Engineer: The target is a putative phage associated protein from Brachyspira: MKYIAKEKTKRQKMLAKIHIGKKYLGLNEYDYRIFLKAATGKESTKYMSIDELKEVLNSMNSAGFNTSVHTHKSKYFYVSAYDTRYLSEKQVKYIKGLWWQNAKNPNEETLRAFIKRITAKNSLSECGQKEANILITALQEIKK

The starting antibody Fv, numbered sequentially along each chain, is: VH: EVQLQQSGAELVRPGALVKLSCKASGFSVTNGEIHWVKQRPEQGLELIGWIAPFDDVTIYDPKFQDKASITADTSSNTAYLQLSSLTSEDTAVYYCARIYGAYFDYWGQGTTLTVSS VL: DIKMTQSPSSMSASLGESVTITCKASRDIGNLLSWYQQKPWKSPKTLIYYANRLADGVPSRFSGSGSGQDYSLTISSLESDDTATYYCLQLGDSISTFGSGTKLELK

Here is the predicted structure of the unmutated complex.
């Protein structure tokens, strides 16, 4: 007979999601601590309440980490190390800025879908200068 | 210089308990995540679990929930993997590794555990 | 729980050829995928992270691609030193999952 694994506590599940969000957003340890402090006033999740952990997750969601709803709008975007393989930080900021300005449901997942549709590339990390120009033109054509 | 120095090989009997160590140098064990990885002879890699001591987070693969205990001691800058109720299935090389960003940037050299009657 | 399907399980190839190894995740992992090379009796070595970023010191003949659920590692201009087992790893879940590995031998 198989043992049934113990269910993780609510707190542990939230902490695990925060660490996924940290990786997804490309936050190194320094930027992660700044992110936590900006969201809650605390640099570590160790002494955070459940409500403070929710605030961290909400802030991560606002930055583009969405674990549950593809139609969710993100208030902010990040330029991660992932995005800048071929494109400069300024180019990535401009492209993502246009997506967040003009898209109906701006988030990282919807951006990747748009990039694939327009350029056949899987993400900004695969886009060179030609693809960047195509994306900018297409993004400027999106009606508000 | 970042290093993860693991403890030496262990030869133990079935049913015993063993505690493997992973000493960090060049960074504090409280900064980031230390993962423990098992590799049985001529088999693939499987994650046991990980610890982020600064955030008070320890996460286990359900497969290892009742087998493994992962801890860290900040005063000695060392992470530990404790394995209980050892069987021949626990004979493996055990690695510790650090996450930096979204990948393992440093690996320990591995500790060989042999469970033999 | 994210399942990783890595293929092939083994392959042989000649010096100078190109080979491609694939990993499929059971759900979208947001390009949180890395590739590792492991030689006998050695710790794994990181080749690729964020699906397509080359780790420091890794030759440019290694490349990664993919997004969502489907990822590939390509090794071009194979050298004898490339004989190893290759693993993908997803970091899009609380518990990372390795692929089953691909053993590459040069003939």
């Amino acid at each position: 007979m198989k043992y049934i694994a113990k269910e993780k506590t609510k707190r542990q599940k939230m902490l695990a999601k925060i660490h996924i969000g940290k990786k997804y957003l490309g936050l190194n340890e320094y930027d992660y601590r700044i992110f936590l402090k900006a969201a809650t006033g605390k640099e570590s999740t160790k002494y955070m309440s459940i409500d403070e952990l929710k605030e961290v997750l909400n802030s991560m969601n606002s930055a583009g980490f969405n674990t549950s709803v593809h139609t969710h709008k993100s208030k902010y975007f990040y330029v991660s190390a992932y995005d800048t393989r071929y494109l400069s930080e300024k180019q990535v900021k401009y492209i993502k800025g246009l997506w967040w300005q003009n898209a109906k449901n701006p988030n990282e997942e919807t951006l990747r879908a748009f990039i694939k549709r327009i350029t056949a590339k899987n993400s900004l990390s695969e886009c060179g200068q030609k693809e960047a120009n195509i994306l900018i033109t297409a993004l400027q054509e999106i009606k508000k | 210089e970042v290093q993860l120095q693991q403890s030496g090989a262990e030869l133990v009997r079935p049913g015993a308990l063993v505690k493997l160590s992973c000493k960090a140098s060049g960074f504090s064990v409280t900064n980031g995540e230390i993962h423990w990885v098992k590799q049985r002879p001529e088999q693939g890699l499987e994650l046991i679990g990980w610890i982020a001591p600064f955030d008070d987070v320890t996460i286990y693969d359900p497969k290892f929930q009742d087998k493994a205990s992962i801890t860290a001691d900040t005063s000695s800058n060392t992470a530990y993997l404790q394995l209980s109720s050892l069987t021949s299935e626990d004979t493996a090389v055990y690695y510790c590794a650090r996450i930096y960003g979204a990948y393992f940037d440093y690996w320990g050299q591995g500790t060989t555990l042999t469970v033999s009657s | 729980d994210i399942k990783m399907t890595q293929s092939p399980s083994s392959m042989s190839a000649s010096l100078g050829e190109s080979v491609t190894i694939t990993c499929k995740a059971s759900r979208d992992i947001g390009n949180l995928l890395s590739w590792y090379q492991q030689k006998p009796w050695k710790s794994p070595k990181t080749l690729i992270y964020y699906a397509n970023r080359l780790a420091d010191g890794v030759p440019s003949r290694f490349s990664g691609s993919g997004s969502g659920q489907d990822y590939s590692l390509t090794i071009s201009s194979l050298e004898s030193d490339d004989t190893a087992t290759y693993y993908c790893l997803q970091l899009g879940d609380s518990i990372s999952t390795f692929g089953s590995g691909t053993k590459l031998e040069l003939k």

Analyst: Every structure and outcome here is a model's prediction, not an experimental measurement.

Engineer: With H: and L: marking the antibody's heavy and light chains, and target residues unprefixed, the first variant is H:Glu33→Gly. The glutamate hydrogen-bonds to His19 and forms a salt bridge with Lys23. What happens without it?

Analyst: The mutation is predicted to be harmful, so the starting design remains our reference, the best so far. The variant cannot be placed reliably on the target. Glycine has no side chain, so it probably gives up a polar anchor.

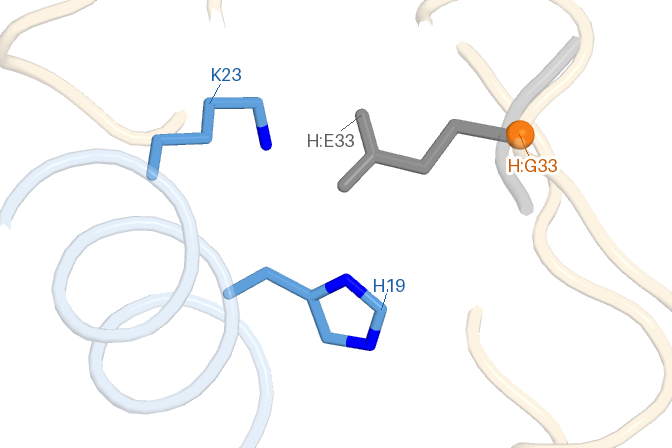
H:Glu33→Gly laid onto the reference pose near His19 and Lys23, with the old side chain gray, the new residue orange and target residues blue. Each close-up shows one of several predicted models, with close polar atoms joined by dashes; only those that persist from model to model count as bonds in the text.

Engineer: What about L:Gly30→Ile, in CDR-L1? The glycine only grazes Tyr24.

Analyst: This is a better predicted binder and becomes the reference. The pose shifts, and isoleucine rests against Tyr24 and Phe65. Its branched hydrocarbon likely covers an aromatic patch that glycine leaves open.

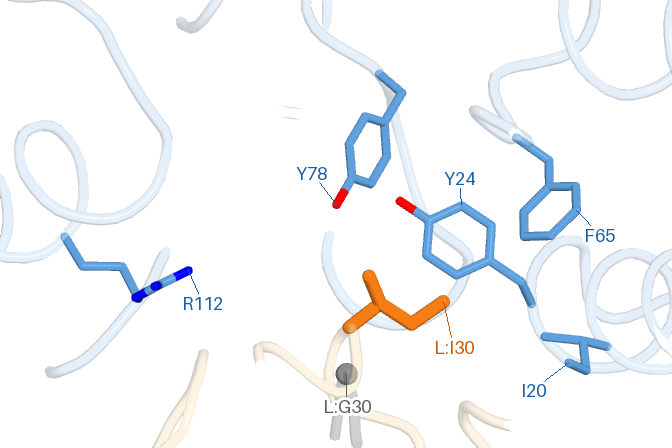
L:Gly30→Ile, with target residues including Ile20, Tyr24 and Phe65.

Engineer: Next is L:Tyr50→Arg, in CDR-L2, where the tyrosine hydrogen-bonds to the backbone of Lys23. How does it fare?

Analyst: It is a poorer predicted binder, and the reference stands. Arginine bonds to the backbone of Tyr24, and the heavy chain gains contacts, but the new positive charge lies near Arg112. That repulsion may outweigh the gains.

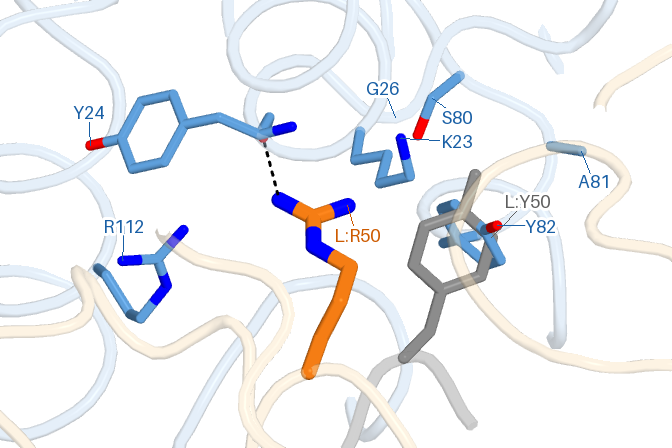
L:Tyr50→Arg, with target residues including Lys23, Tyr24 and Arg112.

Engineer: Consider H:Gly32→Ser/L:Asp28→Ser/L:Ile30→Pro/L:Leu91→Phe. The glycine's backbone bonds to Glu29, the aspartate has no stable partner, the isoleucine meets Tyr24 and Phe65, and the leucine brushes Ile20 and Lys23.

Analyst: The set is predicted to be harmless but no gain, so it is not kept. In a shifted pose, neither serine holds a contact, proline keeps only Tyr24, and L:Phe91 leans on Lys23. Gains and losses may cancel.

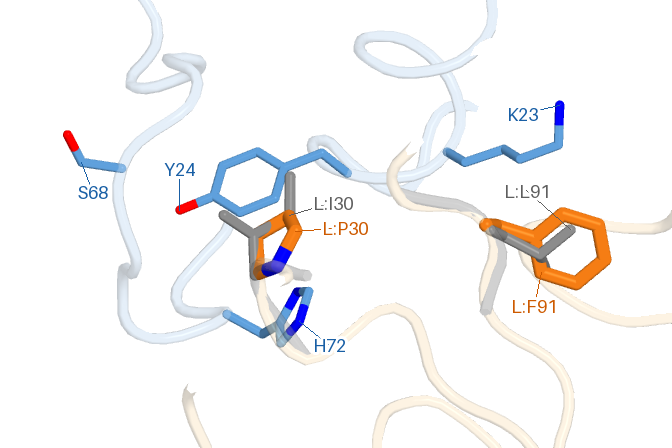
L:Ile30→Pro/L:Leu91→Phe near Lys23 and Tyr24, with the reference laid onto the new pose.

Engineer: And H:Trp50→Asn/H:Phe54→Gln/H:Asp55→His/L:Leu32→Val? In CDR-H2, the tryptophan lies against His19, while the phenylalanine touches Arg33, Glu43 and Ser44, its backbone bonding to Ser44. The aspartate, though near Glu29, pairs with Arg33 and bonds to Thr45. The leucine contacts Lys23 and Tyr24.

Analyst: This is a far poorer predicted binder and is discarded. No dependable pose emerges. Removing aromatic packing and a salt bridge together plausibly undoes the grip of CDR-H2, but no single mutation can be blamed.

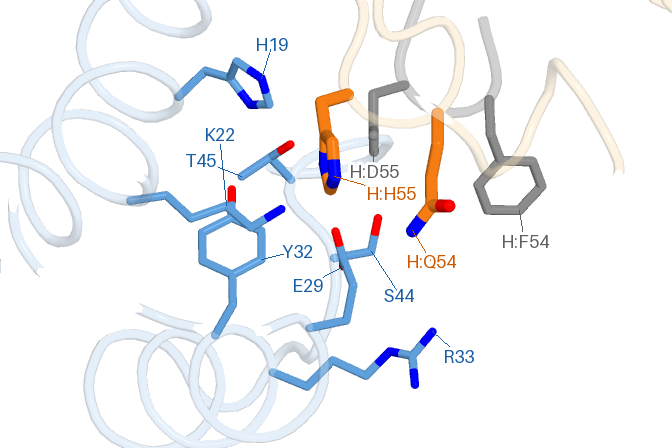
H:Phe54→Gln/H:Asp55→His, with target residues including Arg33, Ser44 and Thr45.

Engineer: What comes of H:Asn31→Asp/L:Ile30→Leu/L:Asn31→Asp/L:Gly92→Trp? H:Asn31 touches Glu29, L:Ile30 covers Tyr24 and Phe65, L:Asn31 has no lasting contact, and L:Gly92 just reaches Ile20.

Analyst: The combination is predicted to be harmful, so the reference holds. The pose moves and tryptophan settles on Ile20 and Phe65, but L:Leu30 touches only Tyr24, L:Leu32 loses Lys23, and H:Asp31 hardly meets Glu29. The bulky ring may gain its place at the expense of CDR-L1, though its effect is not isolated.

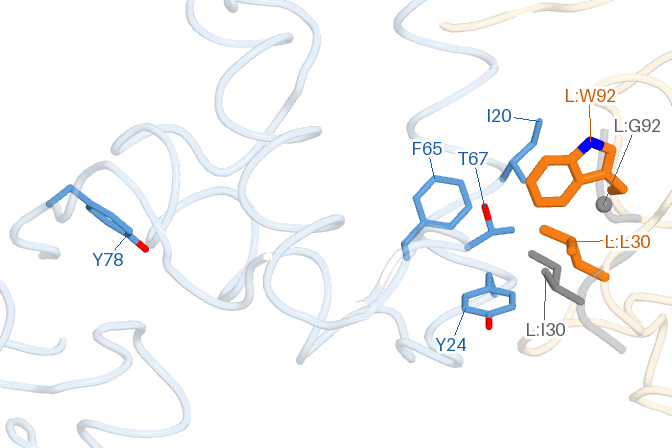
L:Ile30→Leu/L:Gly92→Trp, with target residues including Ile20, Tyr24 and Phe65.

Engineer: How about H:Ile59→Phe, in CDR-H2? The isoleucine skims Gln12 and Ala16.

Analyst: It is predicted to be helpful, and this variant is the new reference. Phenylalanine lies along a helix, against Gln12, Leu15 and Ala16, probably filling space that isoleucine cannot. Nearby, H:Asp55 trades its Arg33 salt bridge and a backbone bond to Thr45 for hydrogen bonds to His19 and Tyr32, while the backbone of H:Thr30 picks up Arg33.

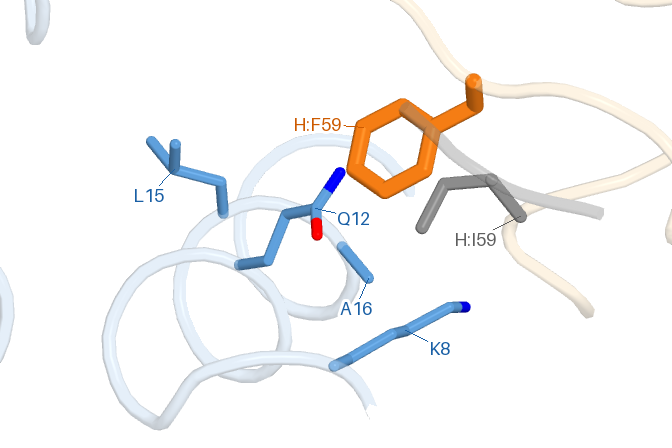
H:Ile59→Phe, with Lys8, Gln12, Leu15 and Ala16.

Engineer: Now take H:Thr30→Ile/H:Phe54→His/H:Gly101→Pro/L:Tyr50→Leu. The threonine has that bond to Arg33, and the phenylalanine still meets Arg33, Glu43 and Ser44. The glycine, in CDR-H3, grazes Lys23, Leu27 and Tyr82, and the tyrosine now bonds to the backbone of Tyr24.

Analyst: Together they give a better predicted binder, which takes over as the reference. The pose shifts. Histidine stays against Arg33 and Ser44 and adds hydrogen bonds to Arg33 and the backbone of Glu43. Proline meets Ala81 and Tyr82, leucine also reaches Tyr82, and H:Ile30 has no regular partner. Elsewhere, L:Arg53 gains a bond to Ser125, while H:Glu33 loses its bond to His19. The polar ring and the packing around Tyr82 may both help, but this variant cannot separate them.

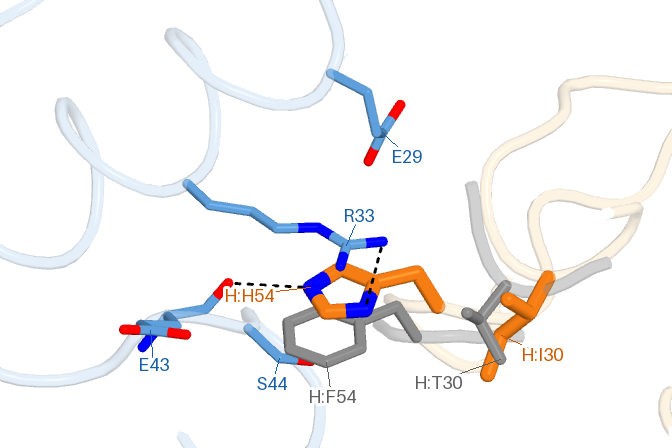
H:Thr30→Ile/H:Phe54→His, with Glu29, Arg33, Glu43 and Ser44.

Engineer: What does H:Asn31→Asp do alone? This CDR-H1 asparagine touches Glu29 and hydrogen-bonds to Arg33.

Analyst: Predicted binding is about the same, and the reference keeps asparagine. Aspartate forms a salt bridge with Arg33 but also sits against the negative Glu29, so attraction and repulsion likely offset each other.

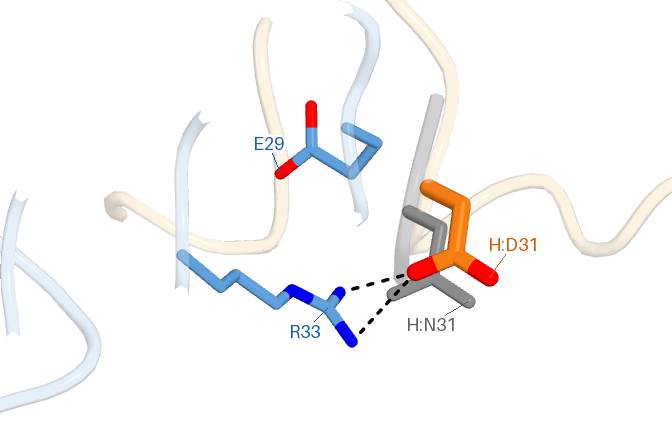
H:Asn31→Asp, with Glu29 and Arg33.

Engineer: And the reversal H:Pro101→Gly? The proline rests on Ala81 and Tyr82.

Analyst: Going back is predicted to be harmful, so proline stays. Glycine makes only glancing contact with Lys23 and Tyr82. This isolates a contribution from proline, whose ring probably supplies packing surface and may stiffen the loop.

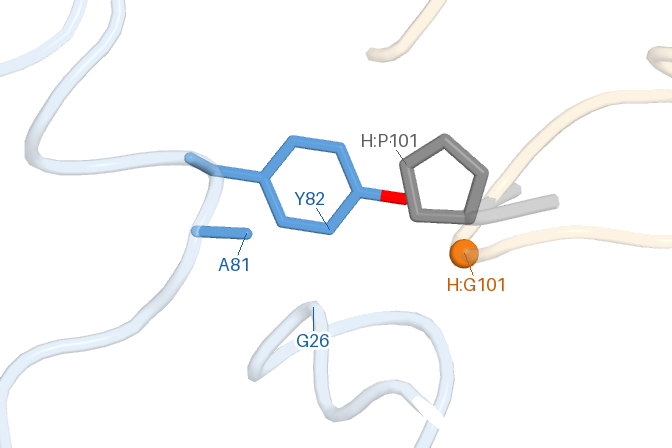
H:Pro101→Gly, with Gly26, Ala81 and Tyr82.

Engineer: Next is H:His54→Tyr/H:Val57→Gly/H:Phe59→Trp/H:Ala102→Lys. The histidine bonds with Arg33, Glu43 and Ser44, and the valine touches Leu15. The phenylalanine covers Lys8, Gln12 and Ala16, and the alanine meets Lys23.

Analyst: These are predicted to be very harmful together, and none is kept. With no trustworthy pose, contacts cannot explain why. Larger rings might crowd the site, glycine removes packing surface, and lysine could repel Lys23.

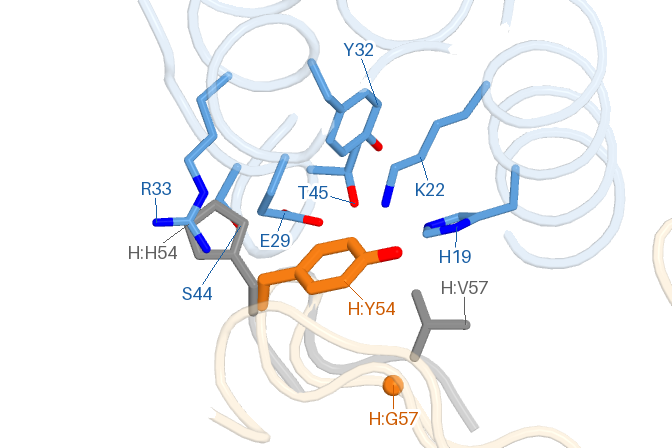
H:His54→Tyr/H:Val57→Gly laid onto the reference pose, with target residues including His19, Arg33 and Ser44.

Engineer: What about L:Leu32→Phe? This CDR-L1 leucine sits against Lys23 and Tyr24.

Analyst: The variant is a far poorer predicted binder, so leucine remains. The ring touches Ile20, Tyr24 and Tyr82 but not Lys23. Meanwhile L:Ile30 loses Phe65, and H:Gln65 loses its bond to the backbone of Ile4. The extra bulk seems to disturb the fit elsewhere.

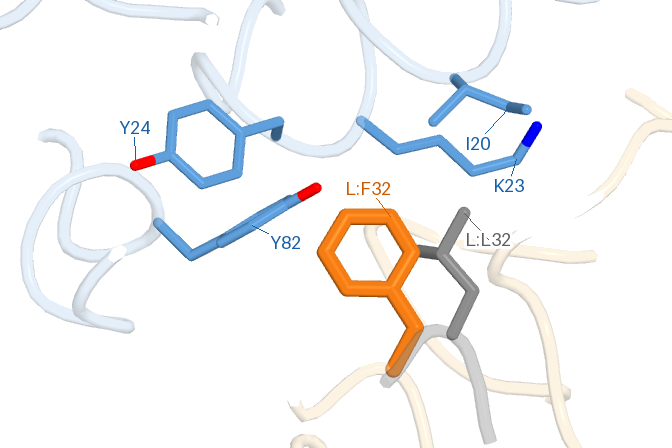
L:Leu32→Phe, with Ile20, Lys23, Tyr24 and Tyr82.

Engineer: And L:Leu32→Gln, starting from the same contacts with Lys23 and Tyr24?

Analyst: That is predicted to be harmful, and the reference is unchanged. Glutamine keeps Tyr24 but loses Lys23, and H:Phe59 loses Lys8. A polar amide is probably less suited than leucine to the hydrocarbon stem of Lys23.

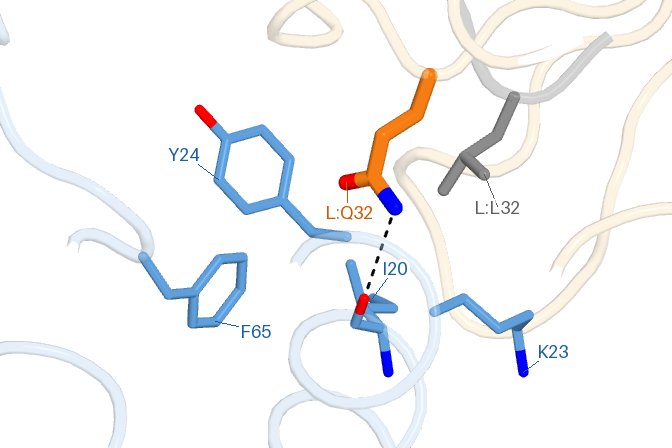
L:Leu32→Gln, with Ile20, Lys23, Tyr24 and Phe65.

Engineer: How does H:Tyr100→Phe/L:Leu32→Val/L:Arg53→Ser/L:Asp93→Tyr fare? The tyrosine touches Asn28, the leucine meets Lys23 and Tyr24, the arginine bonds to Ser125, and the aspartate brushes Ile20.

Analyst: It is a much poorer predicted binder and is set aside. The pose changes, leaving H:Phe100 and L:Val32 without stable contacts, while L:Ser53 only grazes Arg85 and L:Tyr93 only grazes Ile20. Valine may be too short to stand in for leucine, although the other mutations could share the blame.

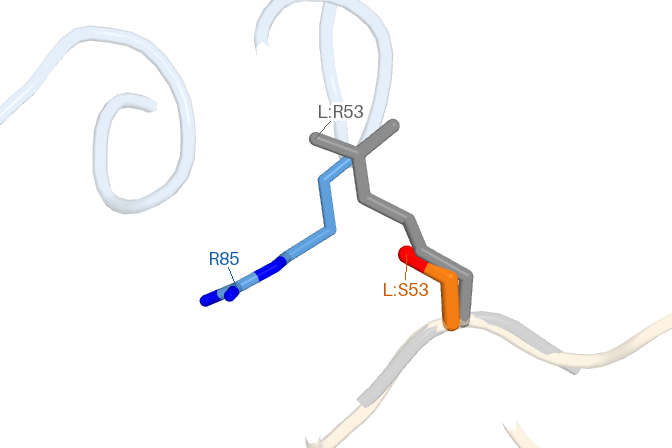
L:Arg53→Ser near Arg85, with the reference laid onto the new pose.

Engineer: Which design is best overall?

Analyst: The one carrying H:Thr30→Ile/H:Phe54→His/H:Ile59→Phe/H:Gly101→Pro/L:Gly30→Ile/L:Tyr50→Leu. It is a far better predicted binder than the start, with a confidently modelled interface: VH: EVQLQQSGAELVRPGALVKLSCKASGFSVINGEIHWVKQRPEQGLELIGWIAPHDDVTFYDPKFQDKASITADTSSNTAYLQLSSLTSEDTAVYYCARIYPAYFDYWGQGTTLTVSS VL: DIKMTQSPSSMSASLGESVTITCKASRDIINLLSWYQQKPWKSPKTLIYLANRLADGVPSRFSGSGSGQDYSLTISSLESDDTATYYCLQLGDSISTFGSGTKLELK

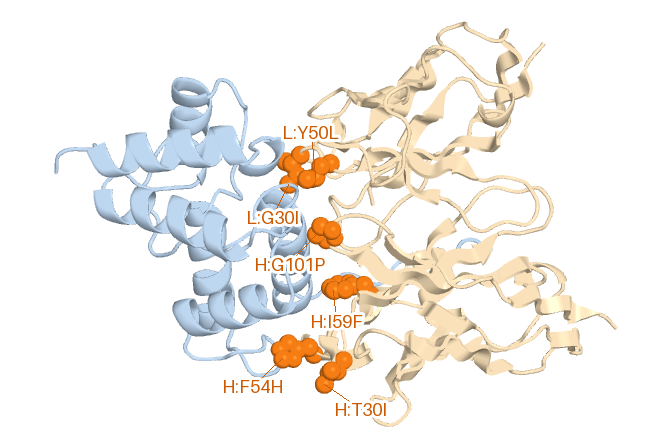
The whole final complex, with the target pale blue, the binder pale orange and side chains that differ from the start as orange spheres.

Engineer: So what does this target want from a binder?

Analyst: The predictions favor nonpolar side chains sized to their sites. Single mutations support isoleucine at L:30 against Tyr24 and Phe65, phenylalanine at H:59 along Gln12 and Ala16, proline at H:101 on Ala81 and Tyr82, and leucine at L:32 against Lys23 and Tyr24. They also support glutamate at H:33, opposite the charge of Lys23.

Evidence for other positions comes only from combined mutations. It points to H:Trp50 on His19, hydrogen-bonding side chains at H:54 and H:55 around Arg33, Ser44 and Thr45, and L:Leu50 on Tyr82.

The predictions disfavor arginine at L:50 near Arg112, an aromatic or polar replacement at L:32, and the broad CDR-H2 replacements that strip away its contacts. A new salt bridge offers little predicted benefit when a like charge sits alongside, as at H:31.